Q: Which surface of the target does this binder cover? The target is the killer suppression protein HigA from the Parcubacteria group, and the binder is a small helical protein of 81 residues.

Target sequence: MEISFKNQRAKEFYQSESALTGKYGVQMARKIGQRISELQAARTPQQLPRGARFHEHSGRREELFSVDLVHPRRLIVLPTCSYESWVEITSVQIYEVMDPH

Starting binder sequence: SKALEEARSNFYFFVQIALGAQEQLRQAVRAGDKERTADSGEVFHNSIKALGKMAREKGLTEELAVVDALFEKLAEIMAQQ

Predicted starting complex, target first:
Amino acid sequence: MEISFKNQRAKEFYQSESALTGKYGVQMARKIGQRISELQAARTPQQLPRGARFHEHSGRREELFSVDLVHPRRLIVLPTCSYESWVEITSVQIYEVMDPH
Amino acid sequence: SKALEEARSNFYFFVQIALGAQEQLRQAVRAGDKERTADSGEVFHNSIKALGKMAREKGLTEELAVVDALFEKLAEIMAQQ
């Protein structure tokens, strides 16, 4: 999928192992990198690993989707293309790392 | 430079992740699953393209040899089916 970020600073953050590790620790940094790489490599969410559990995020915005990080954290993404069903999504913005509780 | 060394370290962090996609492809080929092989092959191919894009954006010209080696590995695995 096409991957975008809120701004250049966010792009650099999500591409930096040391910055991710400093904020979230080694285990989370590796998982975040893994999920972003999987999102970038997949044409649509249907090609994501089952362990990513790509699904609608039941937060304040109904347009958001999540993939699992180290439990209970999730990587939230925002579709940046037109679609009728989630299987048609081809472009997302990395939105945030979130603890749902 | 320090910025270049950090970019190189980050490139190899993402190389390790791409090797996971390679392993998924190898498993699909071993299983004789043609549909999963085609799908996993596309995923690994896109992973390699993303590494190439990163290397070019960060000025990691020497690391393009790693990207080329991964494309050769993809071709090698796909030839096993």

A: It covers a mostly helical face of HigA. One part runs from K11 to S18, another from A29 to A41, and R43 and Q47 lie just beyond. The surface is largely polar, with basic residues at K11, R30 and R43, an acid at E17, and small residues such as G33 and A41 that leave room for a neighbour. Two binder helices lie on it. Helix 1 brings E6, N10, F13, F14 and I17; helix 2 brings D39, E42, V43, N46, A50, M54 and E57. Both the structures and the verdicts on binding discussed here are computed, and no experiment stands behind them.

Q: The starting design is the first incumbent. In its second helix, binder E42 forms a salt bridge with target R43 and an H-bond with target Q47. What does E42L do?

A: It makes a far poorer predicted binder, so the incumbent stays. The model finds no placement for L42 that can be trusted, so its new contacts can't be read. A likely reason is that leucine has neither the charge to pair with R43 nor a polar group to offer Q47.

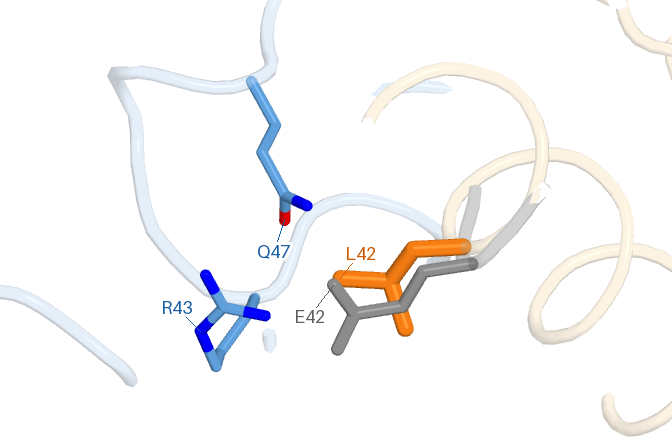
E42L, with the old side chain in gray, the new one in orange and target residues R43 and Q47 in blue, the variant being laid onto the earlier design's pose. Only one of the repeated predictions is pictured each time, with dashes for its possible hydrogen bonds; only those that persist from model to model count as bonds in the text.

Q: Further along helix 2, the side chain of binder N46 H-bonds to the backbone of target A41 and rests against that residue. What about N46L?

A: Predicted binding is far weaker, and the starting design remains the incumbent. Here the binder settles in a different pose, with L46 lying against target S37 and E38 instead of A41. Leucine can't make the H-bond that asparagine makes, which may be part of why the original arrangement is lost.

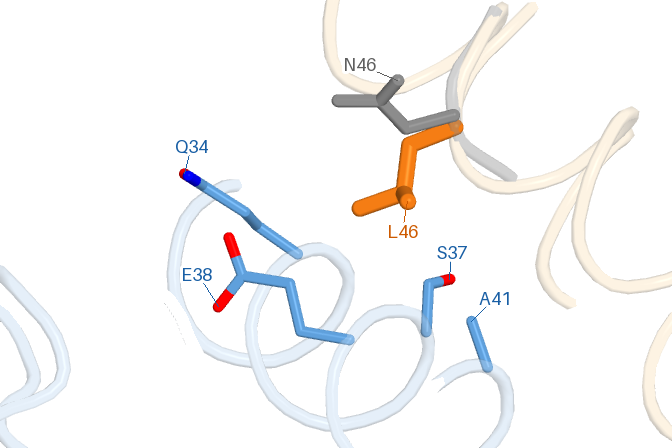
N46L near target residues Q34, S37, E38 and A41, with the old binder laid onto the new pose.

Q: In helix 1, binder F13 sits against target E17, R30 and G33. What follows from F13Y, which only adds a hydroxyl to the ring?

A: A far poorer predicted binder follows, and F13 is kept. The prediction is too unsure of the new pose to say what Y13 touches. Tyrosine is still aromatic, so the extra polar group is the plain difference; perhaps this closely packed spot has no good place for it.

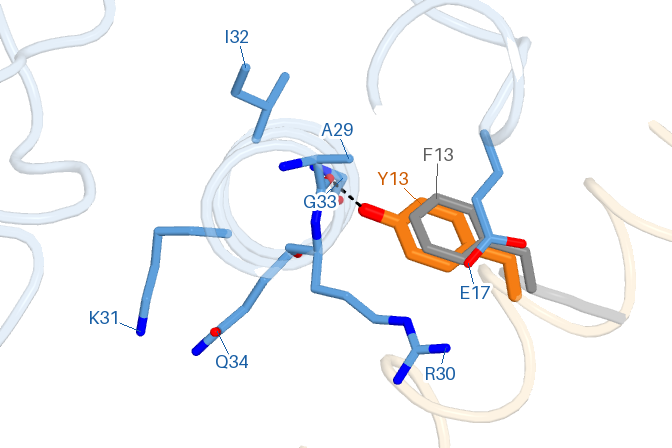
F13Y among target residues E17, A29, R30, K31, I32, G33 and Q34.

Q: Binder D39, at the start of the contacts made by helix 2, H-bonds to target Q47 and packs against it. How does D39E fare?

A: Predicted binding is weaker by a wide margin, so D39 stays in the incumbent. Glutamate keeps the negative charge and adds length, yet no dependable pose emerges. The added length is the likeliest culprit, since the charge itself is unchanged.

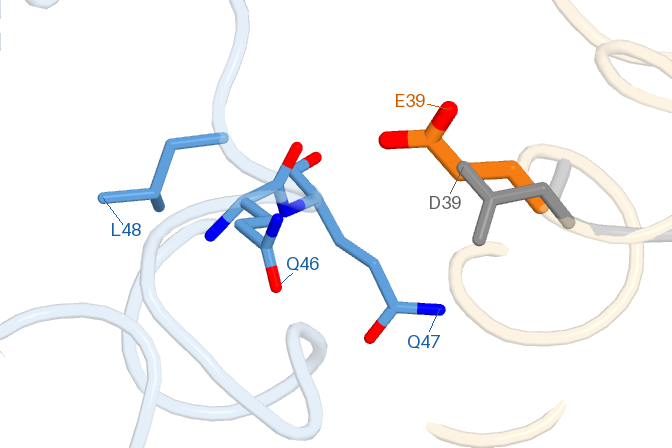
D39E beside target residues Q46, Q47 and L48, with the variant laid onto the earlier design's pose.

Q: Binder A50 is a small residue in helix 2, resting on target Q40. What does the mutation A50E bring?

A: This candidate is a far poorer predicted binder, and the incumbent is unchanged. The location of E50 on the target is left uncertain. Glutamate is both much larger than alanine and charged, and Q40 has no opposite charge to reward it, so either property could be the problem.

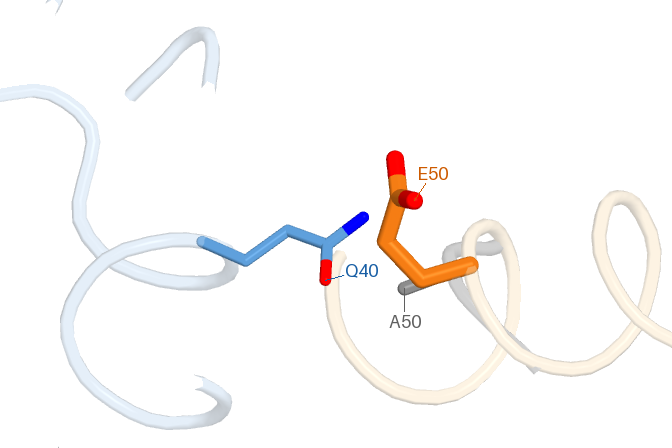
A50E facing target residue Q40, with the variant laid onto the earlier design's pose.

Q: Back at binder E42, the partner of target R43 and Q47, E42Q keeps the shape almost the same but removes the charge. What happens?

A: Predicted binding is again far weaker, and E42 is retained. The model can't place Q42 with confidence. Glutamine could still H-bond in principle, but it can't form a salt bridge with R43, which suggests that the negative charge matters here.

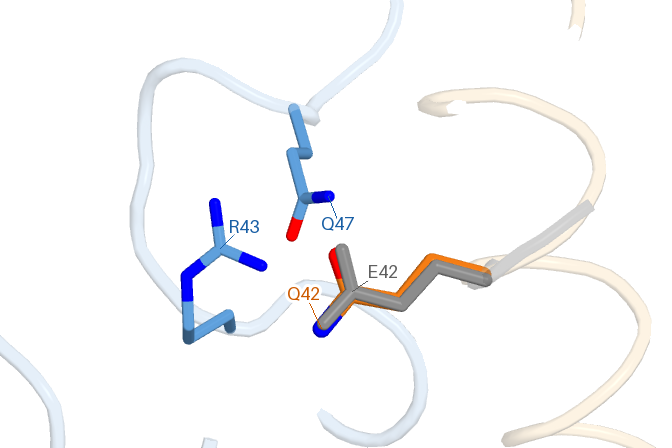
E42Q near target residues R43 and Q47, with the variant laid onto the earlier design's pose.

Q: What if the same position takes an aromatic residue, as in E42Y?

A: It is a poorer predicted binder, though the drop is plain rather than large, and the incumbent holds. This time the pose is readable. Y42 packs against target A42 and R43, and neighbouring binder V43 gains contact with target A41. The salt bridge to R43 and the H-bond to Q47 are both gone, and the new packing probably doesn't make up for them.

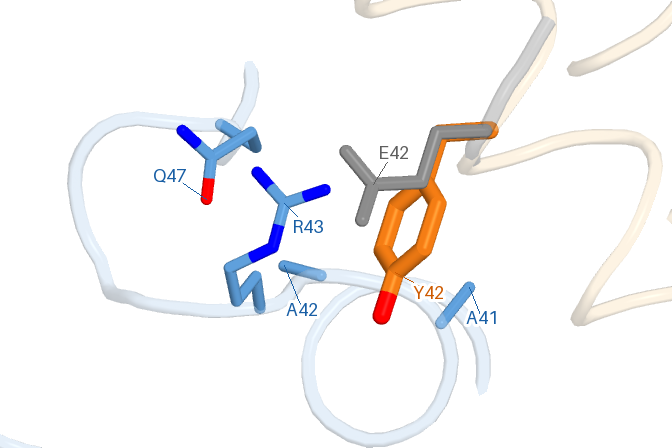
E42Y with target residues A41, A42, R43 and Q47.

Q: The next candidate carries two mutations at once, F13N in helix 1 and D39H in helix 2. F13 packs on target E17, R30 and G33, while D39 meets Q47. What is the result?

A: It is a far poorer predicted binder, and neither mutation is carried forward. No reliable contacts can be assigned to N13 or H39. Asparagine gives up the broad nonpolar ring of F13, which may well hurt, but with both changes made together the blame can't be divided.

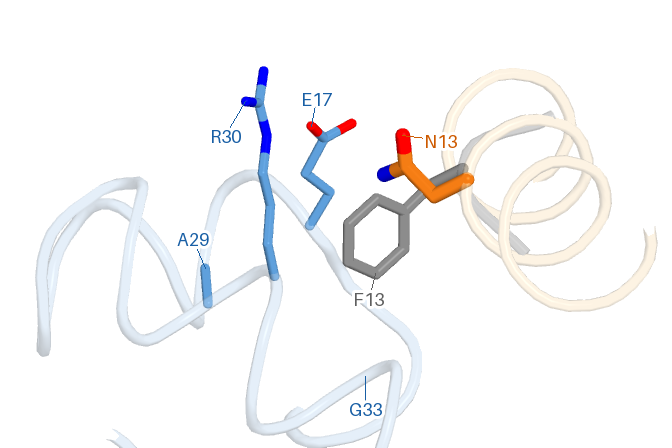
F13N near target residues E17, A29, R30 and G33, with the variant laid onto the earlier design's pose.

Q: D39 on its own can also become its uncharged near-twin. What does D39N do beside target Q47?

A: Predicted binding is stronger, so the design with N39 becomes the new incumbent. The contacts explain little of this: N39 only grazes Q47, where D39 had an H-bond and packing. Elsewhere, binder N10 gains packing on target Q15. One possible reason is that asparagine keeps the compact size of aspartate without placing a charge next to neutral Q47.

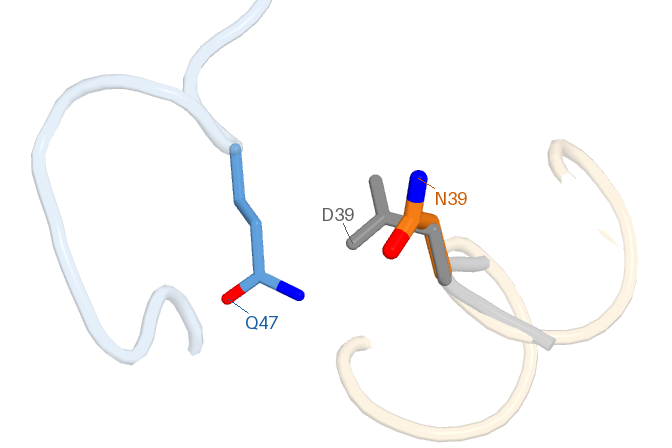
D39N beside target residue Q47.

Q: On that N39 background, a candidate combines I17F in helix 1 with A50N in helix 2. I17 packs on target G33 and Q34, and A50 on Q40. How does it do?

A: It is a far poorer predicted binder, so I17 and A50 both stay. The pose is too uncertain to show what F17 or N50 would touch. Phenylalanine is bulkier than isoleucine and asparagine is larger than alanine, but the pair doesn't reveal which change, if either alone, is harmful.

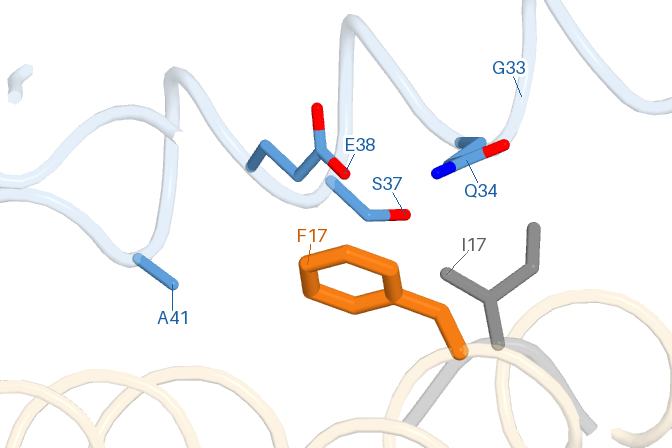
I17F near target residues G33, Q34, S37, E38 and A41, with the variant laid onto the earlier design's pose.

Q: N39 now lies lightly against target Q47. What comes of N39H?

A: Predicted binding becomes far weaker, and the incumbent keeps N39. H39 has no trustworthy position in the model. Histidine can also take part in H-bonds, so its bulkier ring is the more likely obstacle, in line with the poor result for the longer glutamate.

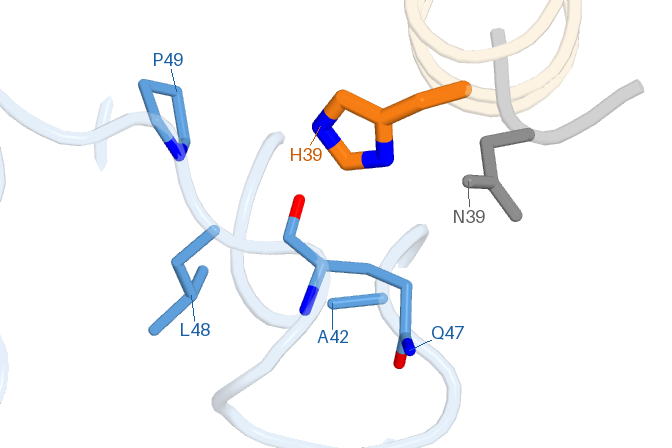
N39H with target residues A42, Q47, L48 and P49.

Q: Near the start of helix 1, binder E6 H-bonds to target S18. What does E6D change, given that it only shortens the acid?

A: It gives a far poorer predicted binder, and E6 remains. The contacts of D6 can't be read with any assurance. The charge is the same, so the shorter side chain is the obvious suspect: it may not reach S18 as well.

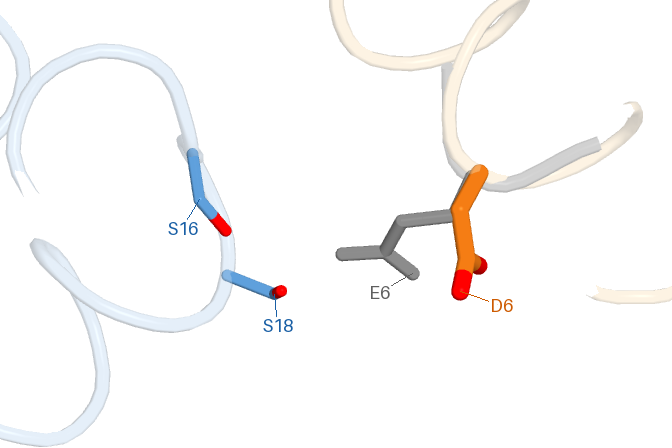
E6D near target residues S16 and S18.

Q: Binder N10, in the middle of the helix 1 contacts, uses its side chain to H-bond to the backbone of target Q15 and E17, and it packs on Q15 and S16. What about N10D?

A: Predicted binding is far weaker, so N10 is kept. The pose is clear here. D10 still packs on S16 and still H-bonds to the backbone of E17, but it loses Q15. It also places a negative charge close to the acidic side chain of E17, and that repulsion is a reasonable explanation for the loss.

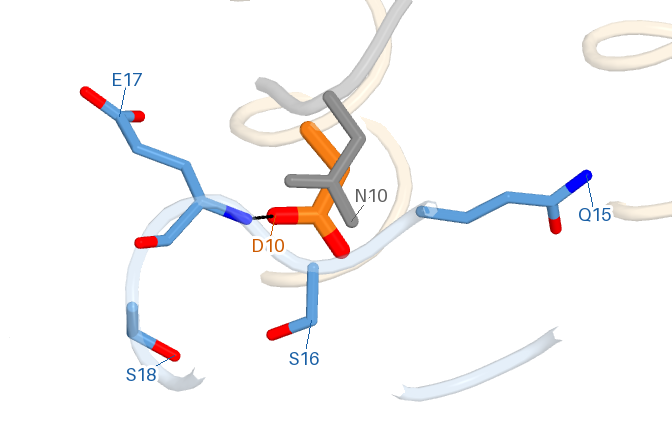
N10D among target residues Q15, S16, E17 and S18.

Q: Another candidate pairs G20D with A50N. G20, late in helix 1, has no lasting contact with the target, and A50 rests on target Q40. Where does this pair lead?

A: To a better predicted binder: D20 and N50 both join N39 in the new incumbent. D20 barely reaches target Q34, and N50 packs on Q40 much as A50 did. These contacts don't account for the gain, and because the mutations arrive together, neither can claim it. N50 is at least tolerated in this setting, being smaller than the glutamate tried there and uncharged.

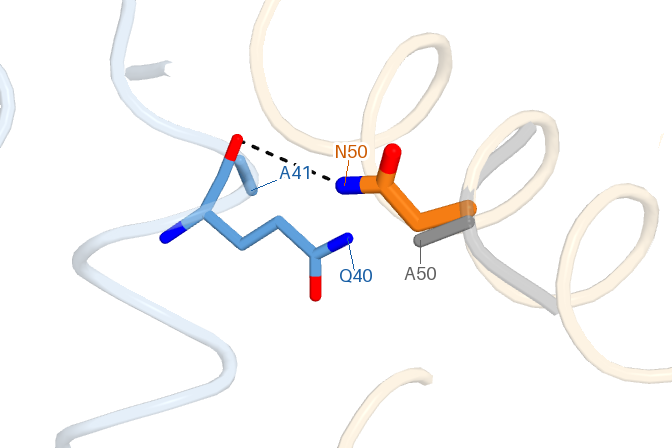
A50N next to target residues Q40 and A41.

Q: With that incumbent, E6K and F13L are made together. E6 now touches target S16 and S18 only lightly, while F13 packs on E17, R30 and G33. What is the outcome?

A: The candidate is a far poorer predicted binder, and both original residues stay. Neither K6 nor L13 gets a pose worth interpreting. Lysine reverses the charge at position 6 and leucine removes the aromatic ring at position 13; either could hurt, and this pair doesn't separate them.

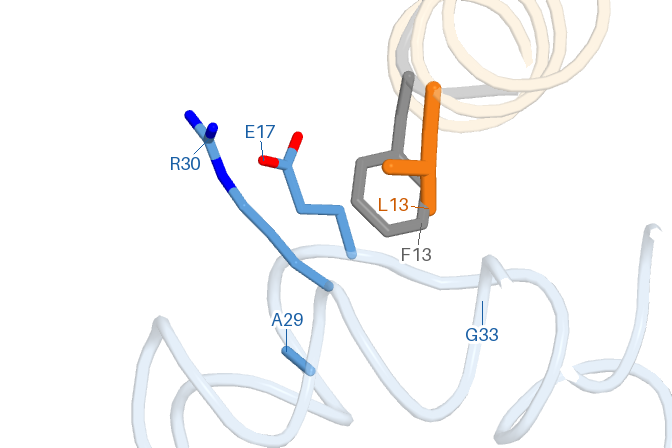
F13L near target residues E17, A29, R30 and G33, with the variant laid onto the earlier design's pose.

Q: E6K also appears alongside M54F. M54, in helix 2, packs on target Q15. Does this combination fare differently?

A: No, predicted binding is far weaker again, and the incumbent keeps E6 and M54. K6 loses its steady contact with the target, F54 still packs on Q15, and binder F14 no longer packs on target G33. The lost contacts fit the weaker prediction, but they can't be assigned to one mutation with certainty.

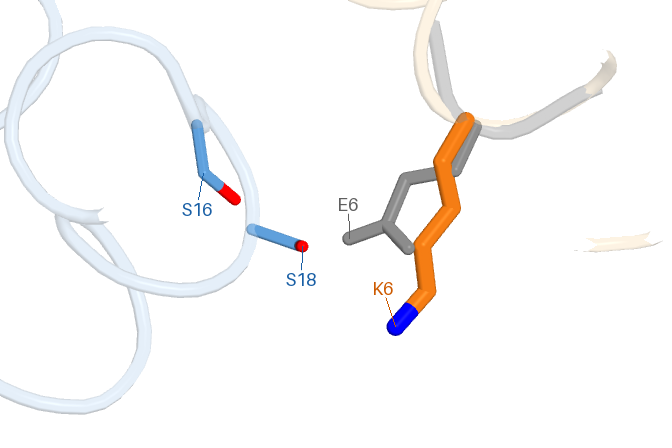
E6K near target residues S16 and S18.

Q: I17F now comes alone, on the incumbent with N39, D20 and N50. I17 packs on target G33 and Q34. What does the larger aromatic do here?

A: It yields a better predicted binder, and F17 is carried forward. It packs on R30, G33, Q34 and S37, twice as many target residues as before. Binder Q16 gains an H-bond to target R30, and binder E42 now packs on R43. The broader ring probably covers more of the surface. Notably, F17 and N50 without D20 made a far poorer candidate, so the background matters, though the light contact of D20 doesn't show why.

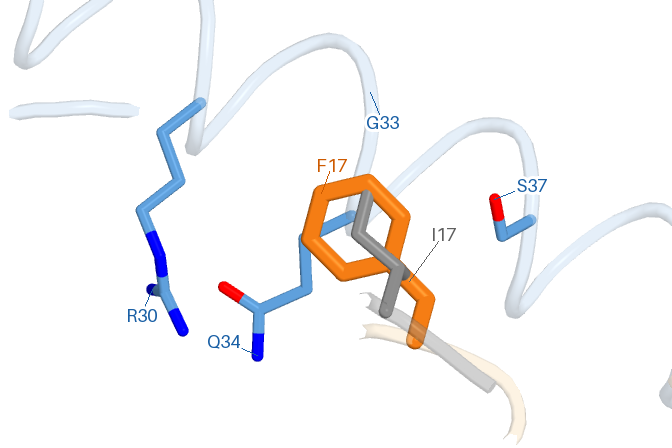
I17F with target residues R30, G33, Q34 and S37.

Q: On this newest incumbent, N10 still H-bonds to the backbone of target Q15 and E17 and packs on S16. What does N10L do?

A: It is a far poorer predicted binder, so N10 stays in place. No firm pose is available for L10. Leucine has no polar group with which to replace those H-bonds, which is probably a serious cost at this spot.

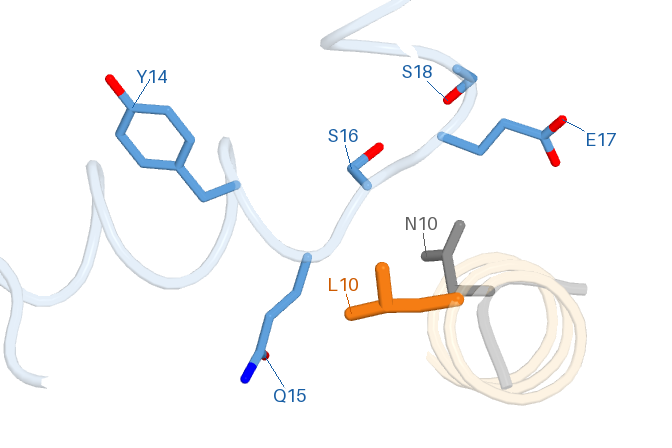
N10L near target residues Y14, Q15, S16, E17 and S18, with the variant laid onto the earlier design's pose.

Q: Which design stands as the overall best?

A: The incumbent carrying I17F, G20D, D39N and A50N. It is a far better predicted binder than the starting design, and its interface is modelled with confidence. N39 H-bonds to target Q47 there, and the side chain of N50 H-bonds to the backbone of Q40.

Final binder sequence: SKALEEARSNFYFFVQFALDAQEQLRQAVRAGDKERTANSGEVFHNSIKNLGKMAREKGLTEELAVVDALFEKLAEIMAQQ

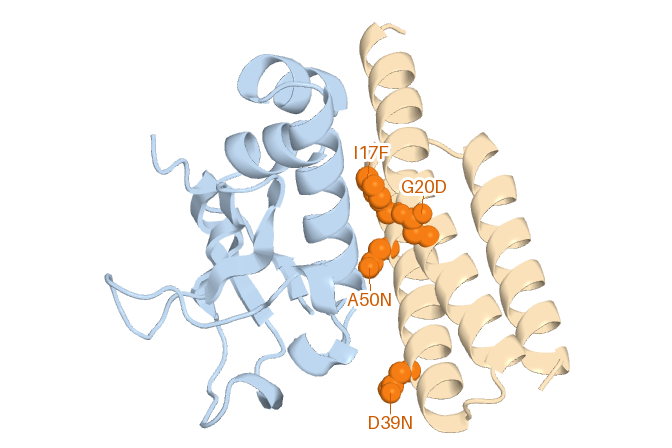
The whole final complex, with the target in pale blue, the binder in pale orange, and the side chains that differ from the start as orange spheres.

Q: So what does this target want from a binder?

A: In helix 1, the predictions favor asparagine at position 10, whose side chain H-bonds to the backbone of Q15 and E17; an acid there meets E17, and leucine loses the polar group. Position 13 appears to want phenylalanine: tyrosine fails alone, while asparagine and leucine fail only in pairs, so the case against them is less certain. Position 17 rewards a broad aromatic over G33 and its neighbours, but only in the right background. At position 6, glutamate is favored over the shorter aspartate, and lysine does poorly in both of its pairs.

In helix 2, position 42 needs glutamate for R43 and Q47, since leucine, glutamine and tyrosine all lower the prediction. Position 46 favors asparagine, for the backbone of A41. Position 39 suits a compact, neutral asparagine, and position 50 accepts asparagine but not glutamate. What to avoid, then, is added bulk at position 39, lost polarity at 10, 42 or 46, and negative charge beside E17. F14, V43 and E57 also touch the target but are never varied, so their importance remains open.